Researcher: A tryptophan, with its broad indole ring, marks this site on the IS66 family insertion sequence element accessory protein TnpB. The binder is a nanobody, numbered sequentially along its chain.

Target: MILSSAIRAYVYAEAVDMRKSIDALGQIVAMSMGLNPLSGHVFVFIARRRDKAKLLVWDRHGFWVLYKRLERGRFADPARLAGNGIAMSELVAWLDGIDLSRVKRLPAVTASMVA

Starting nanobody: EVQLVESGGGLVQAGDSLRLSCTASGRTSSISGMAWFRQAPGKEREFVSVILLKGGFTDYADSVRGRFSISADSAKNTVYLQMNSLKPEDTAVYYCAVGTDISAPPIRSLSSYDHWGQGTQVTVSS

Modeller: That is the target's Trp58, on a strand; the site also includes a helix and the loop running from Gly34. Every structure and binding effect here is a computational judgement of a predicted interface, with nothing measured.

Researcher: How does mutating the binder's threonine 58 to isoleucine alter recognition?

Modeller: Predicted recognition worsens. Thr58, in CDR2, hydrogen-bonds through its backbone to the target's Gln27, and the variant has no reliable placement. Isoleucine has the same backbone, so that contact doesn't explain the loss. We keep the starting sequence as the working design.

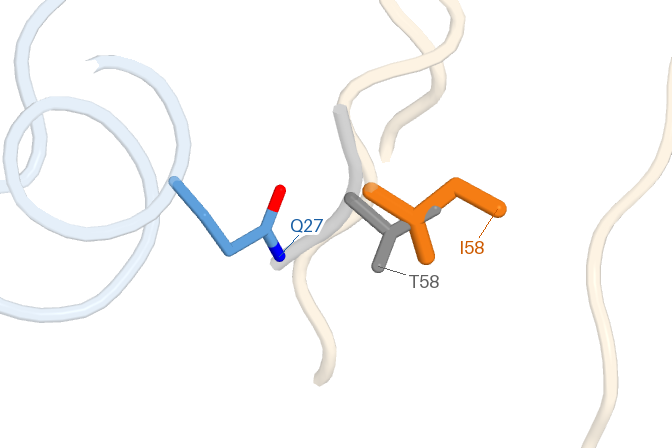
Threonine 58 to isoleucine beside the target's Gln27, with the old side chain gray, the new one orange and target residues blue. Each close-up shows one of several predicted models, with close polar atoms joined by dashes; the text counts only contacts that most of the models share.

Researcher: With isoleucine 102 to leucine and serine 103 to glycine, is the nanobody a weaker or stronger partner?

Modeller: Weaker, the prediction suggests. In CDR3, Ile102 grazes the target's Asn36, Leu38 and Ser39, while Ser103's backbone bonds to its His41. The variant's position is uncertain. Glycine may loosen the loop, but either mutation could be responsible.

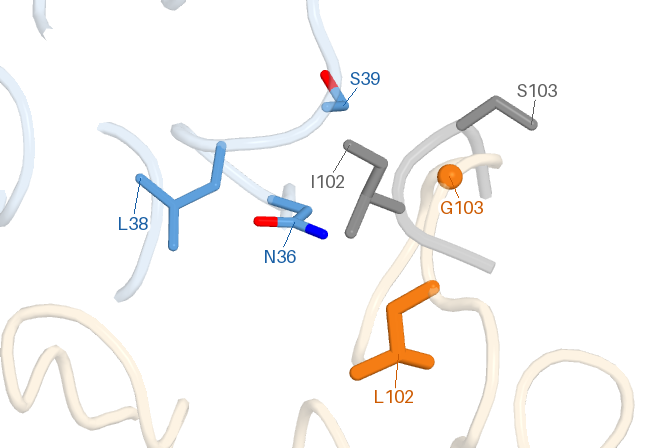
Isoleucine 102 to leucine and serine 103 to glycine, near the target's Asn36, Leu38 and Ser39.

Researcher: Is complex formation favoured or disfavoured by leucine 52 to lysine with isoleucine 107 to valine?

Modeller: Disfavoured, as modelled, with no dependable arrangement. Leu52 in CDR2 rests against the target's Asn36 and Pro37. Ile107 in CDR3 covers its Ala30, Gly34, Leu35 and Asn36, sharing a backbone hydrogen bond with Gly34. Adding charge or removing bulk could each disturb this uncharged patch.

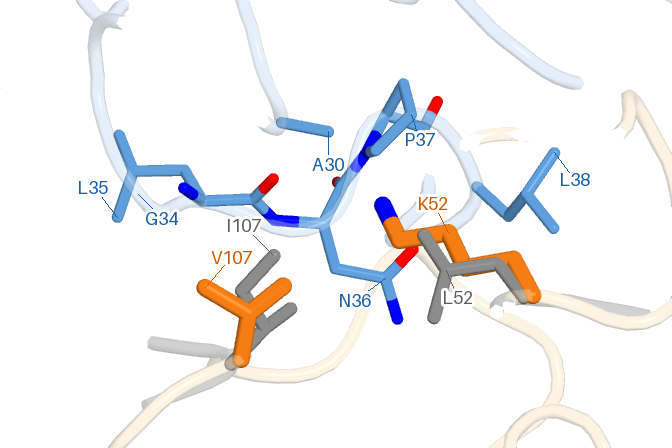
Leucine 52 to lysine and isoleucine 107 to valine, laid onto the earlier pose beside the target's Ala30 and Gly34 through Leu38.

Researcher: What do isoleucine 102 to alanine and proline 105 to isoleucine do to recognition?

Modeller: Predicted recognition improves, and this becomes the working design. Ile105 keeps proline's contacts with the target's Leu35 and His41 and its backbone bond with Asn36, and also reaches Tyr10. The backbones of the binder's Ala102 and Ala104 now bond to Asn36 too. The loop seems better seated, though neither mutation earns the credit alone.

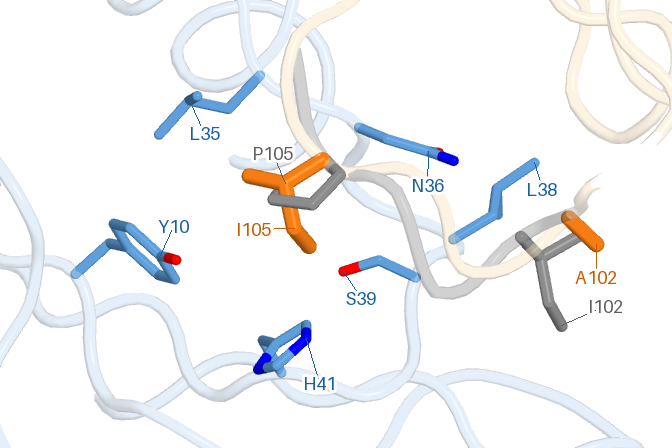
Isoleucine 102 to alanine and proline 105 to isoleucine, with the target's Tyr10, Leu35, Asn36 and His41.

Researcher: Does lysine 54 to isoleucine with isoleucine 107 to phenylalanine make a weaker or stronger partner?

Modeller: Much weaker, by prediction, with no trustworthy placement. Lys54 in CDR2 only brushes the target's Leu38 and Trp58, whereas Ile107 lies against the loop around Gly34. A ring may be too bulky there, but this round cannot separate the mutations.

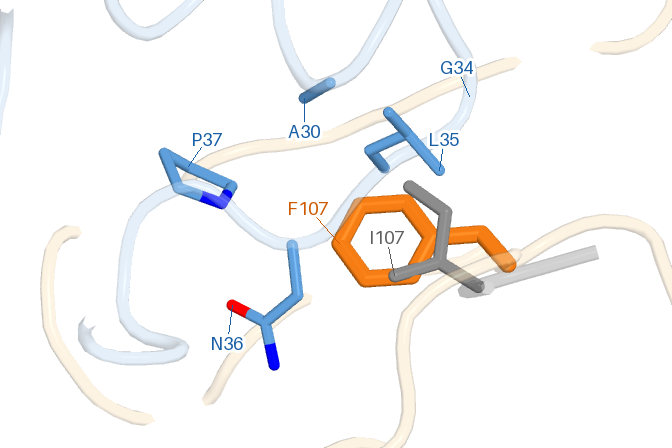
Isoleucine 107 to phenylalanine, beside the target's Ala30 and Gly34 through Pro37.

Researcher: Do phenylalanine 57 to glutamine and aspartate 59 to methionine favour the complex?

Modeller: They strongly disfavour it in the prediction, leaving the pose unresolved. In CDR2, Phe57 spans the target's Asp23, Gly26, Gln27, Pro37, Leu38 and Phe63, while Asp59 meets its Ala30 and Met31. Polar glutamine seems a poor replacement for that ring, although methionine may contribute.

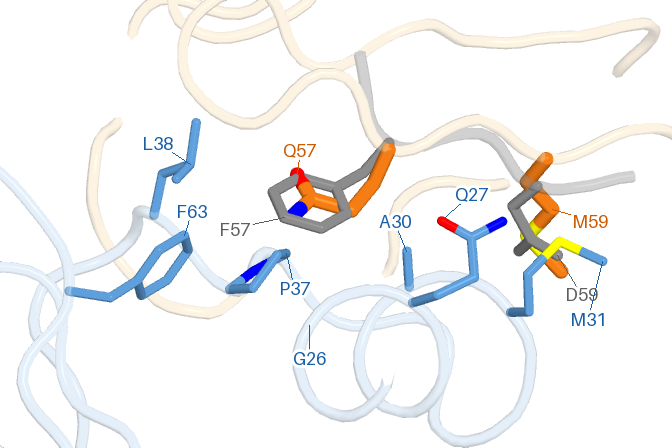
Phenylalanine 57 to glutamine and aspartate 59 to methionine, near the target's Gln27, Ala30, Met31, Pro37 and Phe63.

Researcher: How does phenylalanine 57 to glycine alone affect recognition?

Modeller: Modelled recognition worsens sharply, and no convincing complex emerges. Glycine offers no side chain to fill the space between the target's helix, Pro37 and Phe63, so the ring's packing probably matters.

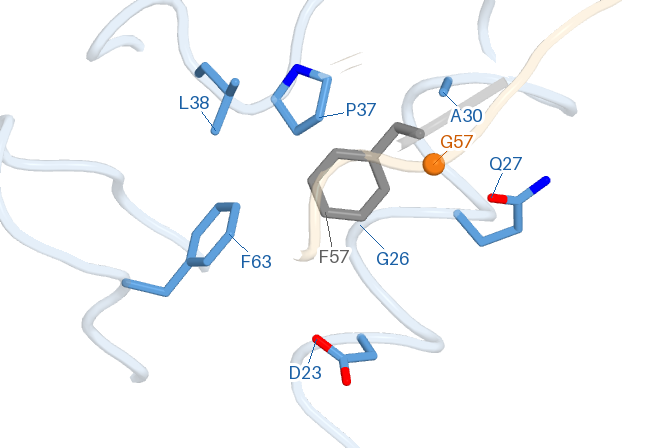
Phenylalanine 57 to glycine, among the target's Asp23, Gly26, Gln27, Pro37 and Phe63.

Researcher: Is the isoleucine 107 to arginine variant a weaker or stronger partner?

Modeller: Far weaker, it appears from the prediction, which cannot place it reliably. A long, charged side chain presumably fits badly where compact isoleucine covers the target's Ala30 and Leu35.

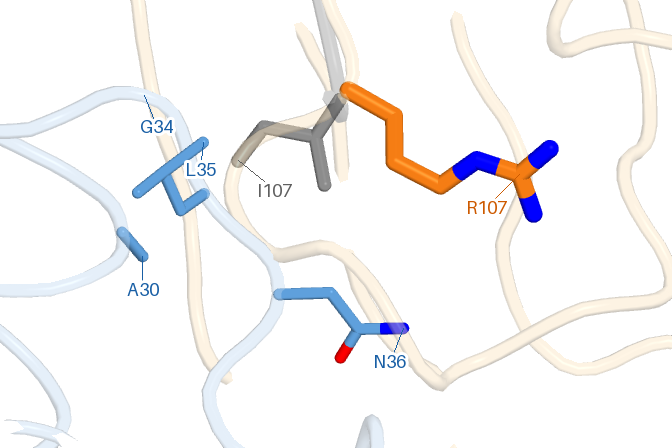
Isoleucine 107 to arginine, laid onto the earlier pose beside the target's Ala30, Gly34, Leu35 and Asn36.

Researcher: Is the complex favoured or disfavoured by aspartate 59 to glycine with isoleucine 107 to valine?

Modeller: Neither; predicted formation is about the same, so the working design stands. Gly59 only skims the target's Ala30 and Met31. Val107 loses Ala30 but keeps the loop contacts and the Gly34 bond. The binder's Tyr60 and Arg65 now meet Met31, perhaps compensating.

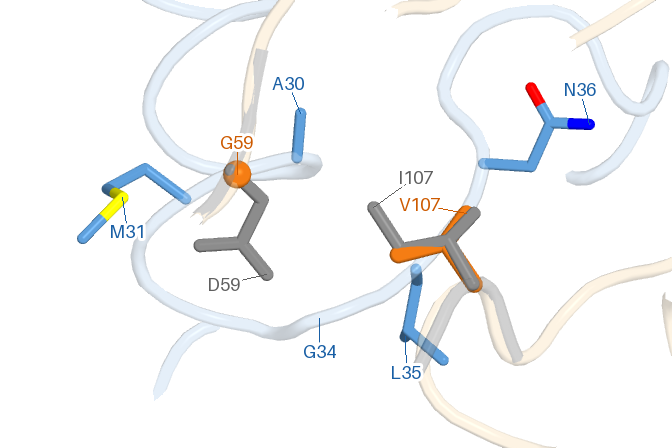
Aspartate 59 to glycine and isoleucine 107 to valine, with the target's Ala30, Met31 and Gly34 through Asn36.

Researcher: How does phenylalanine 57 to leucine change recognition?

Modeller: Predicted recognition falls steeply, with no settled pose. Leucine is hydrophobic too, so the surface from the target's Gly26 to Phe63 seems to need the ring's size or flatness as well.

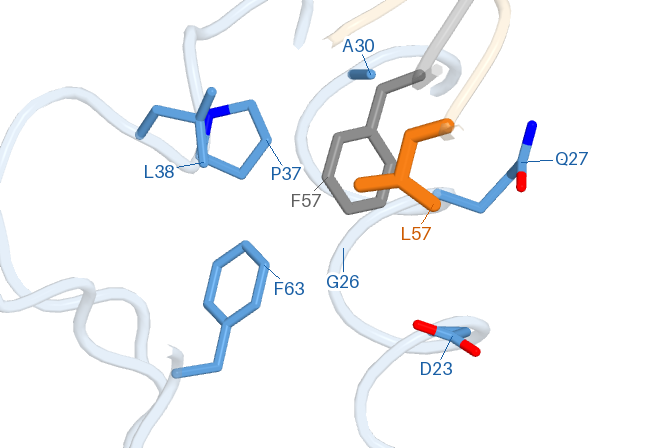
Phenylalanine 57 to leucine, among the target's Gly26, Gln27, Pro37, Leu38 and Phe63.

Researcher: Do aspartate 59 to glutamine and isoleucine 105 to arginine give a weaker or stronger partner?

Modeller: A much weaker one is predicted, its placement unclear. Arginine brings charge to where Ile105 nestles against the target's Tyr10, Leu35 and His41. That is a plausible cause, but glutamine also alters the residue facing its Ala30 and Met31.

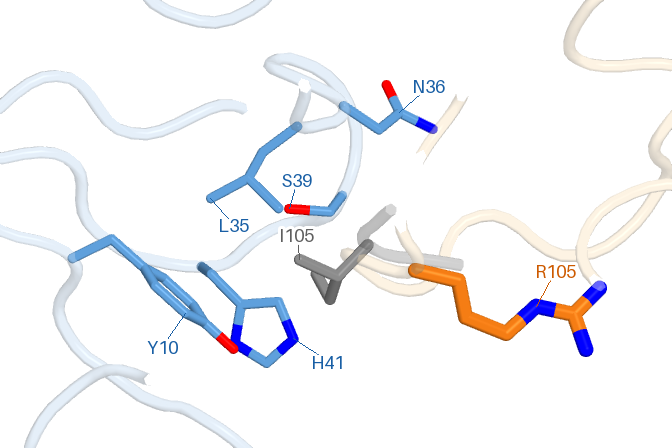
Isoleucine 105 to arginine, near the target's Tyr10, Leu35, Asn36 and His41.

Researcher: Is complex formation favoured by lysine 54 to isoleucine with threonine 58 to glutamate?

Modeller: Favoured, as computed, and both mutations join the working design. Ile54 settles against the target's Leu38 and Trp58, nonpolar neighbours that lysine only grazed. Glu58 retains the backbone bond to Gln27, while the binder's Leu52 loses touch with Asn36. The new packing may explain the gain, but neither mutation is isolated.

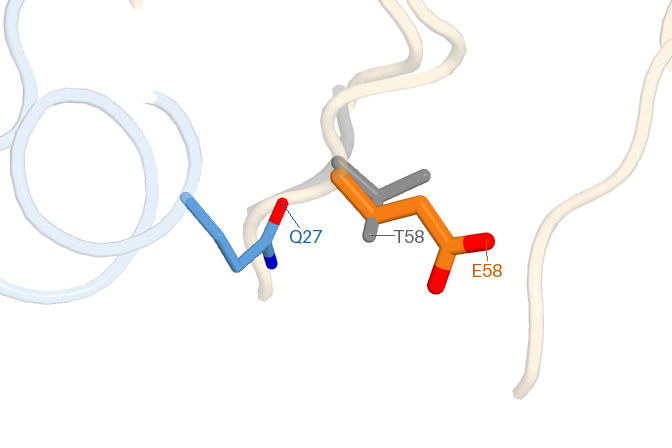
Threonine 58 to glutamate, beside the target's Gln27.

Researcher: What does isoleucine 107 to valine, by itself, do to recognition?

Modeller: Predicted recognition worsens greatly. Val107 keeps its bond with the target's Gly34 but again loses Ala30, and the binder's Ile105 loses its backbone bond with Asn36. Valine is tolerated alongside Gly59 in the earlier working design, so its cost seems to depend on the surrounding residues.

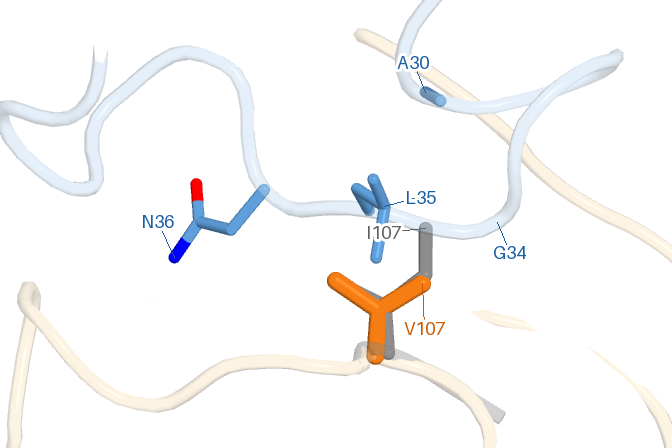
Isoleucine 107 to valine, with the target's Ala30, Gly34, Leu35 and Asn36.

Researcher: Is the nanobody a weaker or stronger partner with phenylalanine 57 to leucine and serine 103 to threonine?

Modeller: Far weaker in the prediction, without a credible pose. Ser103 now makes only glancing contact with the target's Ser39, while Phe57 still bridges its helix, Pro37 and Phe63. Given leucine's earlier result alone, the missing ring is the likelier cause.

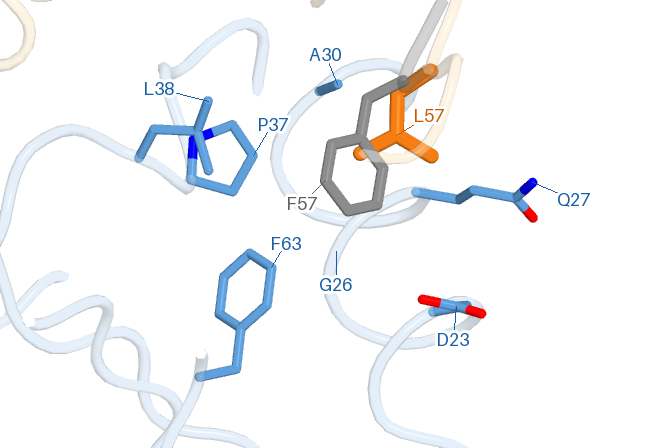
Phenylalanine 57 to leucine, beside the target's Asp23, Gly26, Gln27, Pro37 and Phe63.

Researcher: Does proline 106 to asparagine favour or disfavour the complex?

Modeller: It favours it, as modelled, and enters the working design. Either residue at this CDR3 position only brushes the target's Gly34 and Leu35, so the contacts don't explain the gain. Removing proline's ring might let the loop relax.

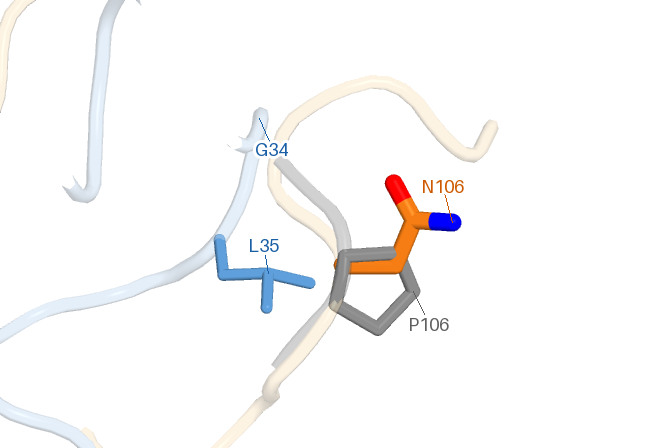
Proline 106 to asparagine, near the target's Gly34 and Leu35.

Researcher: Which design comes out best overall?

Modeller: That one, carrying Ile54, Glu58, Ala102, Ile105 and Asn106. Its interface is confidently modelled and predicted to be far better than the start's.

Final nanobody: EVQLVESGGGLVQAGDSLRLSCTASGRTSSISGMAWFRQAPGKEREFVSVILLIGGFEDYADSVRGRFSISADSAKNTVYLQMNSLKPEDTAVYYCAVGTDASAINIRSLSSYDHWGQGTQVTVSS

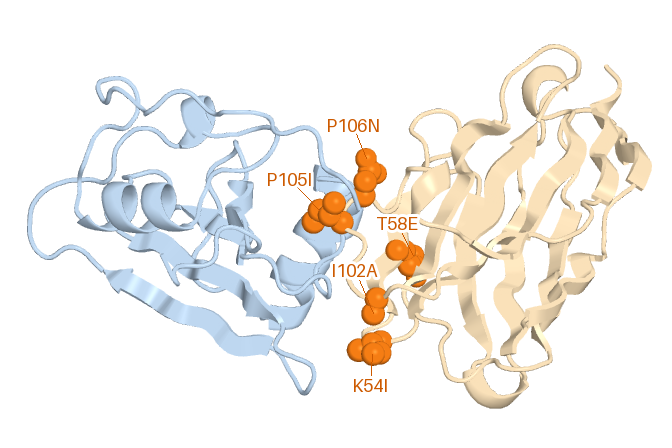
The whole final complex, target pale blue and binder pale orange, with side chains that differ from the start as orange spheres.

Researcher: What does this target want from a binder?

Modeller: The predictions favour hydrophobic side chains of the right shape, supported by backbone hydrogen bonds. In CDR2, they favour the Phe57 ring between the target's helix, Pro37 and Phe63. The best design also sets Leu52 against the target's Pro37 and Leu38, and Ile54 against its Leu38 and Trp58.

In CDR3, they favour Ile107 over the target's Ala30 and Leu35, and Ile105 against its Tyr10, Leu35, His41 and Phe43, the latter residue arriving together with the small Ala102. Asparagine is preferred to proline at binder position 106. The backbones of Ala102, Ala104 and Ile105 bond with the target's Asn36, Ile107's with its Gly34 and Glu58's with its Gln27, while the binder's Arg108 bonds to the target's Met31 backbone.

They argue against glycine or leucine at binder position 57, isoleucine at 58, and arginine or, depending on context, valine at 107. Glutamine at 57, lysine at 52, arginine at 105 and phenylalanine at 107 also look unfavourable, though each appears only alongside another mutation.